Designing a minibinder against Staphylococcus YtkD

The surface that this 69-residue binder covers on YtkD, a Staphylococcus nucleoside triphosphatase, is made of strands, neighboring loops and the end of a helix near the C-terminus. All structures and binding outcomes here are computed, and no binder has been made or tested.

Target sequence: MKFTDSHHQTVVLEFKNHHDEQNGEHVLALPIYNQNLVLTRHKDRGIEFPGGKREINESSQEAVQRELYEETGSTIDALYYIAQYEVQGQSHCFKKDVYVVFVDQIEDKTYYHETYGPILTKSLDTIKDDEKSYLLNDPAILACVERMKELGFYQS

Starting binder: MFPLTKDTRAALLRAVKEAFRARGGRVDPRELARRFVEQFRDRLSPDEFEALEFVAVHIARQVVRRMRQ

Backbone model:
């Protein structure tokens, strides 16, 4: 599937499963806790799904676990590799691995790094447009959320 | 259309609870979920069935965890 993002970049989305190679430079979590989506408020961008760059010698699954915990205090019960998408910029391309996450517990932390911690919601529609990160309106990310609903991971 | 409807989810929950009570809590939630979802194998692609199984296993594990508390 192909999309155009808010920066006029081509985005190529492929749905995946856990048998596929997980080789993205970035990771994104679609976390679920007690039938709620677990989002975070980024200090600069607004409300979005947790994620970030993979570190040196870190697997994609290790990266998503680390980013999710840092930004929301959430620990992982189970991971499902649902998608990978490639952002085709003018000077560089990068891939992002997307995981559905069943959250085990959400710990109350005093520091969340680049975010203000977790935000739980039943639906993305409850979030005010002026509070949404531009990433929360990204058509590739929204297609992953619809895929997650189609497969029965989450019901809004 | 994916088969994990609200009614199917409720049926899974009921089946896990009944097995738990019948066996004095000595159950394998993964096996229960896998057995339950087998009825859908012929209606789904391999990838769709895998996702259904993953979700059903999670639900079964959560039910058993709560009942053991």
């Amino acid at each position: 599937m192909k999309f155009t993002d808010s920066h006029h970049q081509t985005v190529v989305l492929e749905f995946k499963n856990h048998h596929d190679e997980q080789n993205g430079e970035h990771v994104l979590a679609l976390p679920i806790y007690n039938q709620n989506l677990v989002l975070t408020r980024h200090k600069d961008r607004g409300i979005e799904f947790p994620g970030g760059k993979r570190e040196i010698n870190e697997s994609s699954q290790e990266a998503v676990q680390r980013e999710l915990y840092e930004e929301t205090g959430s620990t992982i019960d189970a991971l499902y590799y649902i998608a990978q998408y490639e952002v085709q910029g003018q000077s560089h391309c990068f891939k992002k691995d997307v995981y559905v996450v069943f959250v085990d517990q959400i710990e109350d932390k005093t520091y969340y790094h680049e975010t203000y911690g977790p935000i739980l919601t039943k639906s993305l529609d409850t979030i005010k447009d002026d509070e949404k990160s531009y990433l929360l309106n990204d058509p590739a990310i929204l297609a992953c959320v619809e895929r997650m609903k189609e497969l029965g991971f989450y019901q809004s | 259309m994916f088969p994990l409807t609200k009614d199917t989810r409720a049926a899974l929950l009921r089946a896990v609870k009944e097995a738990f009570r019948a066996r004095g809590g000595r159950v394998d939630p993964r096996e229960l979920a896998r057995r339950f979802v087998e009825q859908f194998r012929d209606r789904l692609s391999p990838d769709e069935f895998e996702a259904l199984e993953f979700v059903a296993v999670h639900i079964a594990r959560q039910v058993v965890r709560r009942m053991r508390q």

Each candidate is built from the incumbent, the best design so far, and compared with it. Substitutions are always in the binder.

What do F2M, D47E and R65Q do to the starting design? Predicted binding is weaker. Met2, in the binder's opening loop, gives up the phenylalanine's packing on target residues Glu150 to Gly152. In the third helix, Glu47 loses a hydrogen bond to the target's Asn17, and neutral Gln65 loses a salt bridge to its Asp104. Any of these could contribute.

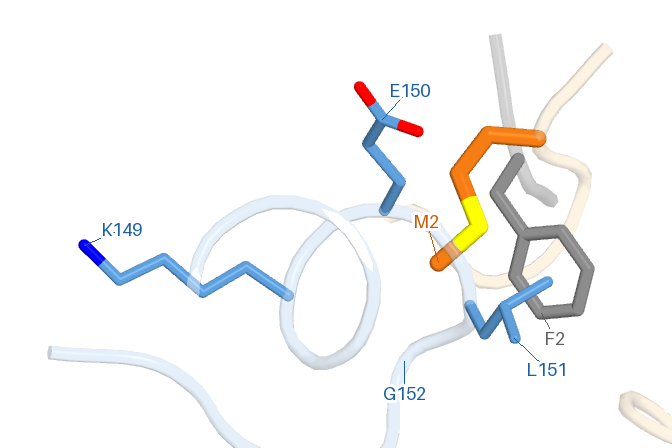
F2M beside target Glu150, Leu151 and Gly152, with the old side chain gray, the new orange and target residues blue. Each close-up shows one of several predicted models, with close polar atoms joined by dashes; the discussion ignores those that don't recur across predictions.

How does P46E fare, in the third helix? Predicted binding is essentially unchanged. Neither proline nor glutamate keeps steady contact with the target, and the starting design remains the incumbent.

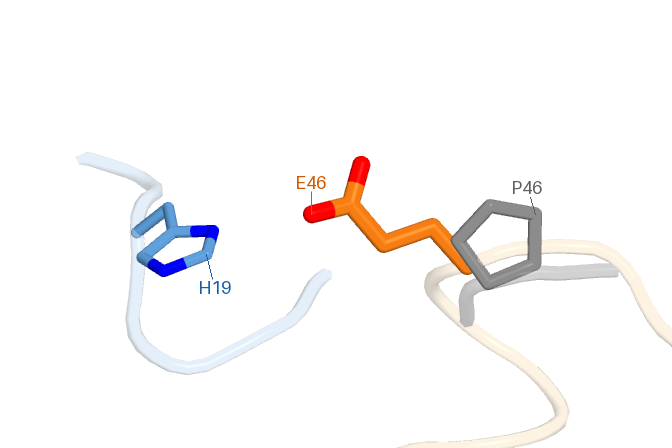
P46E near target His19.

What happens with F2Y and R66H? This candidate is far more likely to bind, by the model, and becomes the incumbent. Tyr2 still packs on the target's Leu151 and, having a hydroxyl, adds a hydrogen bond to that residue's backbone. Arg66 only grazed the target's Asn34, and His66 has no lasting contact. The new bond is a plausible cause, though neither substitution is tried alone.

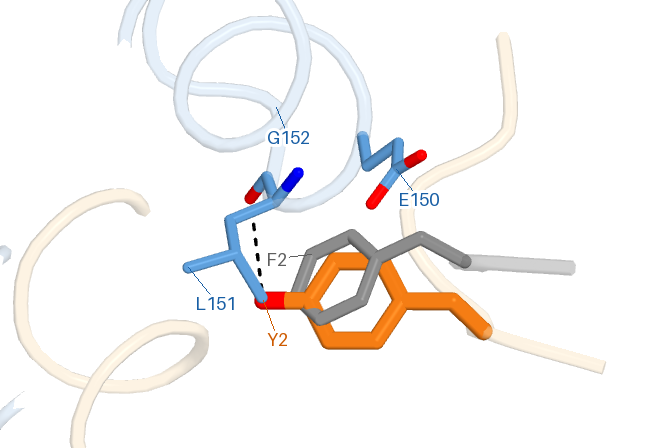
F2Y with target Glu150, Leu151 and Gly152.

And with L4I, D47H and A51L? The candidate outperforms in silico, and all three carry forward. Leu51, in the third helix, meets the same target residues as alanine (Tyr80, Leu151 and Phe153) and may fill that hydrophobic patch better. Ile4 keeps the contact with target Gly152, while His47 rests on target Asn17 without the aspartate's hydrogen bond. The pose shifts, costing Tyr2 its bond but letting the binder's Gln62 bond to the backbone of target Ile32 and Asn34.

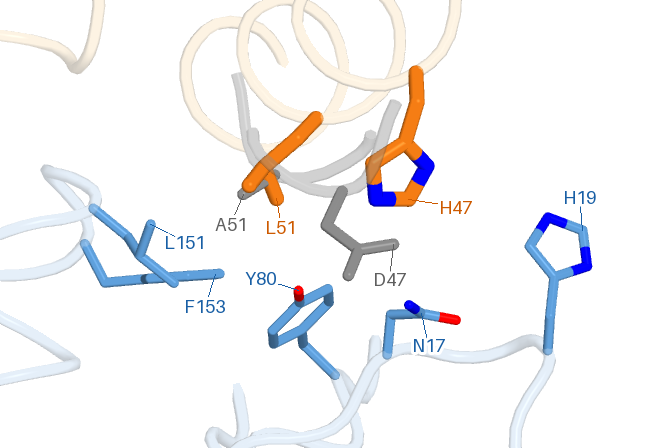
A51L and D47H with target Asn17, Tyr80, Leu151 and Phe153.

What comes of R9Y, L51Y and H58Y? Predicted binding is much weaker, and the model cannot place the binder reliably. Arg9, in the first helix, had bonded to the backbone of target Gly152, Leu51 had occupied the hydrophobic patch, and His58 had lain against target Ala78 and Phe102. Three tyrosines may be too bulky, but their effects cannot be separated.

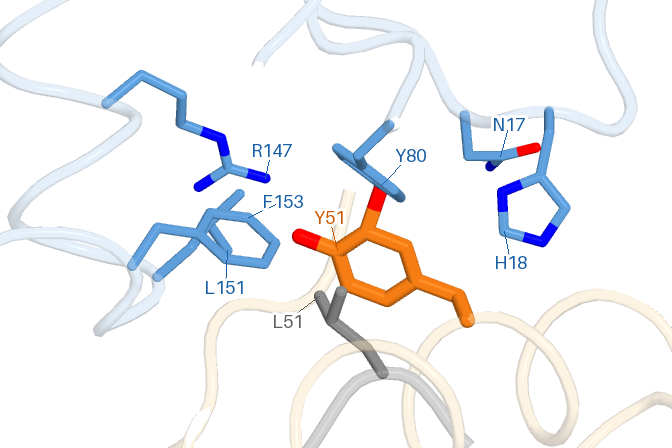
L51Y with target Tyr80, Leu151 and Phe153.

How does H47D combine with F54V? The pair underperforms badly in silico, leaving no trustworthy pose. His47 had packed only on the target's Asn17, whereas Phe54, midway along the third helix, had spanned its Ala78, Tyr80, Phe102 and Phe153.

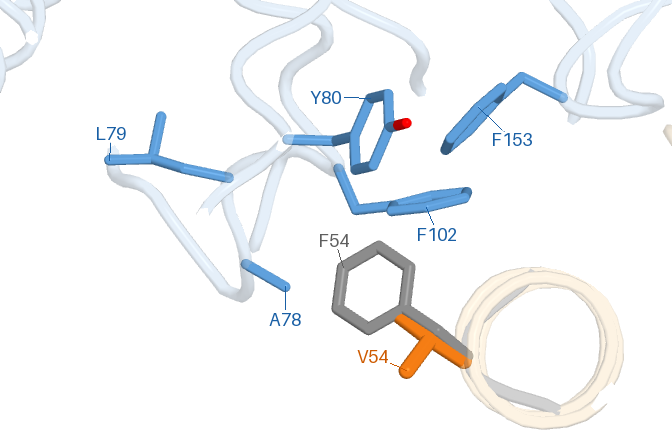
F54V laid onto the earlier pose, with target Ala78, Tyr80, Phe102 and Phe153.

What about F54V alone? Again the binder is far less likely to bind, by the model, and its placement is uncertain. This substitution is therefore sufficient for the drop. Valine is hydrophobic, but presumably too short to replace a ring lying among the target's aromatic side chains.

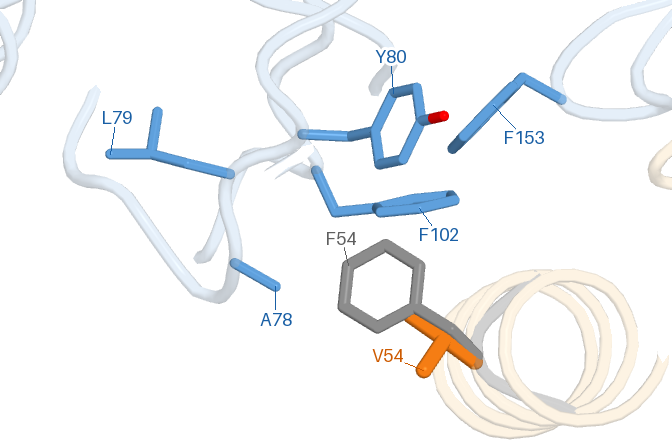
F54V overlaid on the earlier pose, among target Ala78, Tyr80, Phe102 and Phe153.

Where do L51I, F54L and R65F lead? To much weaker predicted binding. The pose moves, and although Ile51 keeps the leucine's partners, Leu54 retains only target Tyr80. Arg65 had packed on target Tyr33 and hydrogen-bonded to Asn34 and the backbone of Val103 and Asp104. A phenylalanine side chain cannot make those bonds, and Phe65 merely brushes target Gln105.

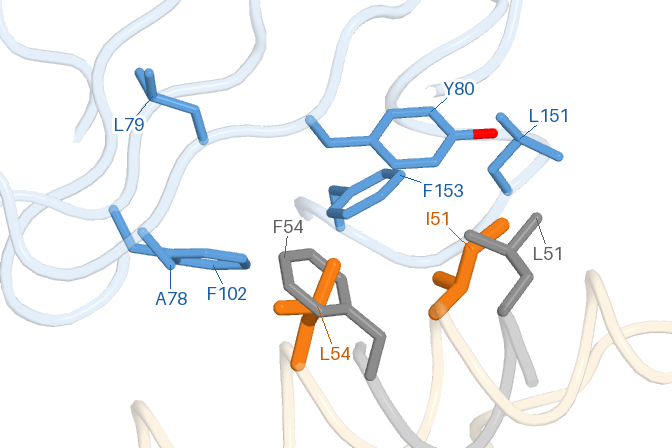
F54L and L51I with target Tyr80, Phe102, Leu151 and Phe153.

What is the effect of V55I and R65E? The candidate underperforms in silico. Ile55, in the third helix, holds on to target Phe153 but loses Gly152. Glu65 replaces the arginine's hydrogen bonds with a negative charge near target Asp104, which probably repels it. New salt bridges, from binder Arg30 to target Asp77 and binder Arg61 to target Asp104, evidently do not compensate.

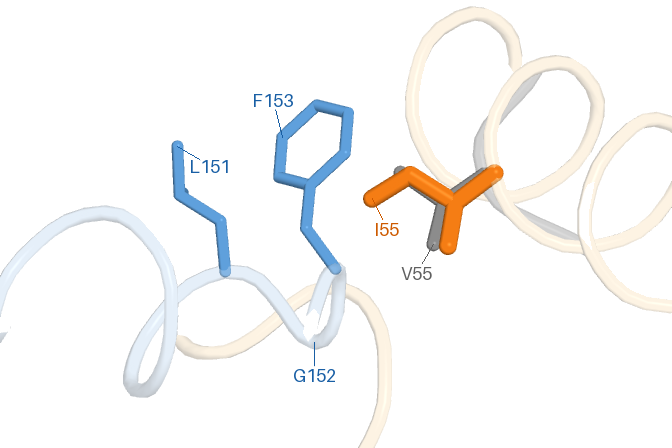
V55I beside target Gly152 and Phe153.

How do E50H, F54N and R65F fare? By the model, binding becomes far less likely, with no dependable pose. Glu50 had only skimmed the target's His18 and His19, so the likelier causes are a small polar residue replacing the Phe54 ring and the loss of Arg65's bonds.

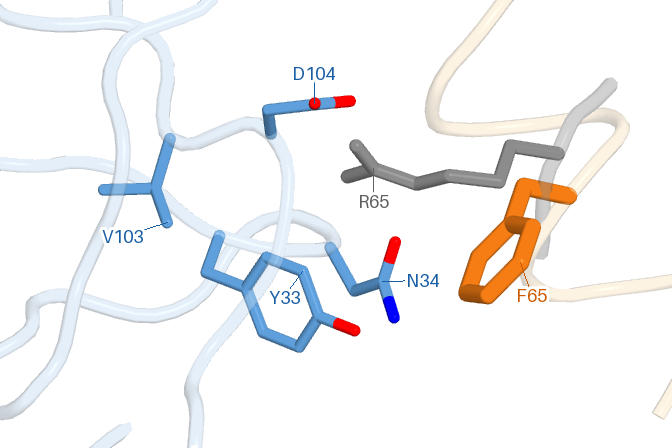
R65F with target Tyr33, Asn34, Val103 and Asp104.

What changes with P3Q and H47D? Predicted binding stays about level, and neither is kept. Gln3, in the opening loop, packs on target Glu150, which proline hardly reached. Asp47 leaves target Asn17 and just grazes His19. Both positions seem peripheral, although opposing effects could cancel.

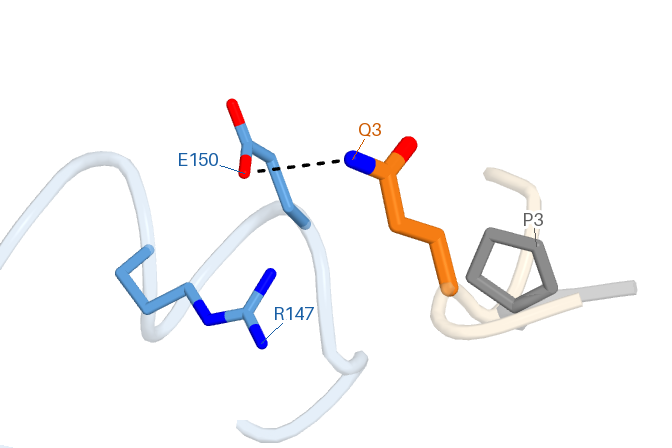
P3Q near target Arg147 and Glu150.

What follows from E50S, L51K and R61H? The candidate underperforms by a wide margin in silico. Lys51 keeps target Tyr80 but loses Leu151 and Phe153, as might be expected of a charge on a hydrophobic patch. His61 forfeits the arginine's salt bridge to target Asp77, though the binder's Arg30 forms one. Ser50 gives up contacts that were already faint.

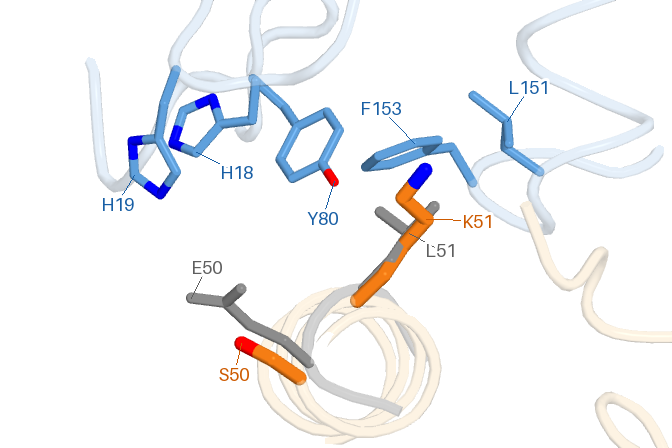
L51K and E50S with target His18, Tyr80, Leu151 and Phe153.

What does P3G do? It makes no appreciable difference to predicted binding and is not retained. Flexible Gly3 scarcely meets target Leu151. Binder Ile4 and Arg9 gain hydrogen bonds to the target's C-terminal stretch, while His47 and Val55 each lose a contact, perhaps an even trade.

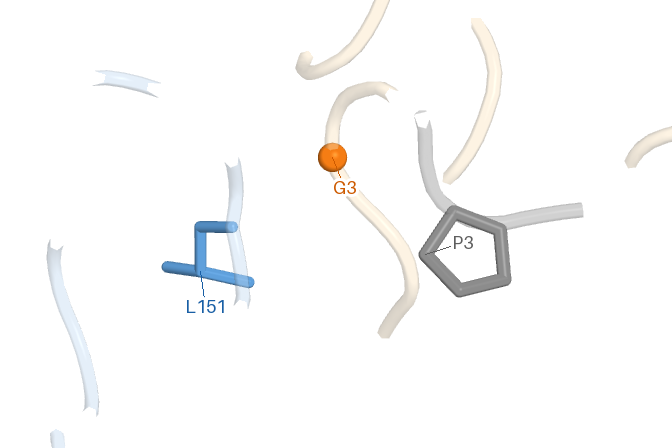
P3G near target Leu151, with the old binder laid onto the new pose.

What if Y2F and L51A restore two starting residues? Predicted binding is far weaker. Phe2 packs on target Leu151, whereas the incumbent's Tyr2 has no steady contact. Ala51 reaches only Leu151, losing target Tyr80 and Phe153, and the binder's Gln62 loses its bonds to the target backbone. An underfilled patch is a reasonable explanation, though Y2F may contribute.

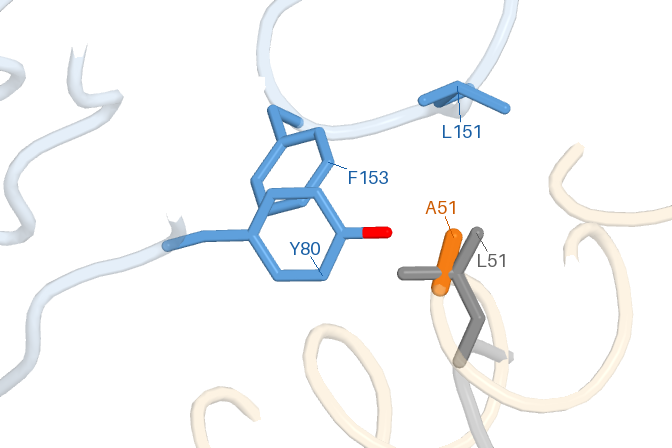
L51A with target Tyr80, Leu151 and Phe153.

How does the binder respond to L51E and R61Y? It is much less likely to bind, by the model. Glu51 hydrogen-bonds to target Tyr80 but abandons Leu151 and Phe153, and uncharged Tyr61 cannot keep the salt bridge to target Asp77. The pattern resembles the lysine candidate, which also replaced Arg61, so charge at position 51 cannot take all the blame.

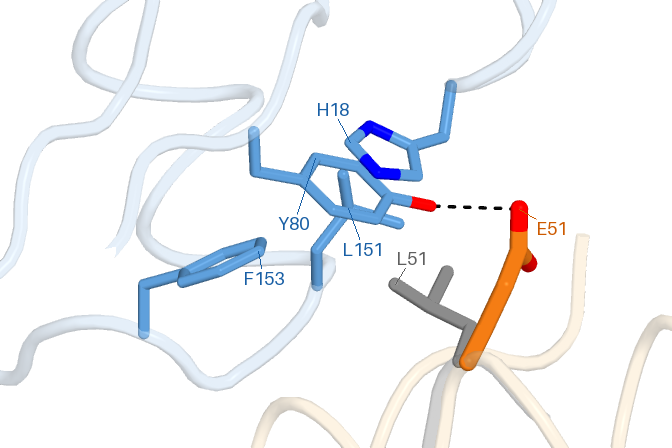
L51E with target Tyr80, Leu151 and Phe153.

What results from L51F and R65N? Predicted binding weakens. Phe51 preserves all three of the leucine's partners, but short Asn65 makes none of the arginine's contacts. That points toward position 65, without excluding a cost from the larger ring.

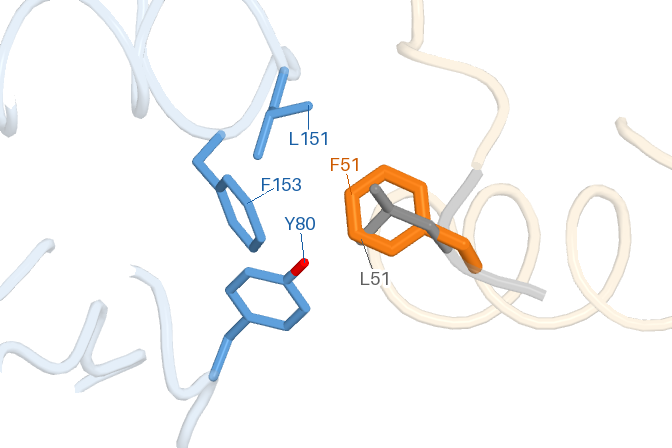
L51F with target Tyr80, Leu151 and Phe153.

What does I4L do by itself? It outperforms in silico and becomes the incumbent. Both isomers pack on target Gly152, so that contact does not explain the gain. Leucine may let the loop settle differently, since binder Tyr2 regains its bond to the backbone of target Leu151 and Arg9 adds one to that of Phe153. The binder's Gln69 also bonds to target Tyr33.

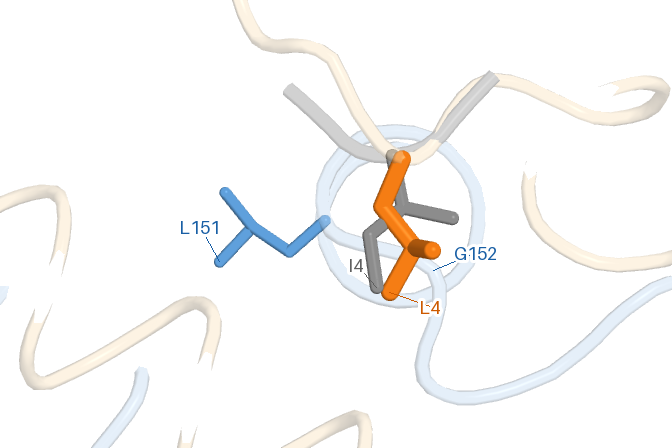
I4L beside target Leu151 and Gly152.

This last incumbent is the best design overall. It carries F2Y, D47H, A51L and R66H, has a confidently modelled interface, and is far more likely than the starting design to bind, by the model.

Final binder: MYPLTKDTRAALLRAVKEAFRARGGRVDPRELARRFVEQFRDRLSPHEFELLEFVAVHIARQVVRHMRQ

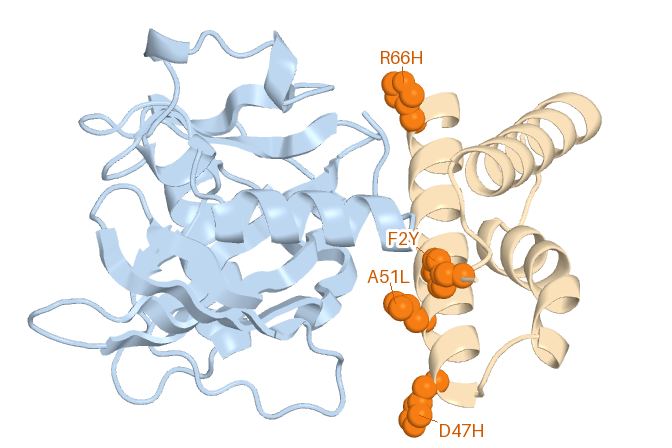
The final complex, with the target pale blue, the binder pale orange and side chains that differ from the start as orange spheres.

What does this target want from a binder? The predictions favor a hydrophobic center on the third helix, with Phe54 among the target's Ala78, Tyr80, Phe102 and Phe153, and Leu51 against its Tyr80, Leu151 and Phe153. Around that center they favor long, positive hydrogen-bond donors: binder Arg61 at target Asp77, and Arg65 at Asn34 and the backbone of Val103 and Asp104. On the other flank, binder Tyr2 and Arg9 bond to the backbone from target Leu151 to Phe153, and leucine is preferred to isoleucine at position 4.

The clearest thing to avoid is shrinking Phe54. The predictions also discourage a tiny or charged residue at binder position 51 and replacing Arg61 or Arg65, though that evidence comes from combined substitutions. Binder positions 3 and 46 appear tolerant of the changes tried.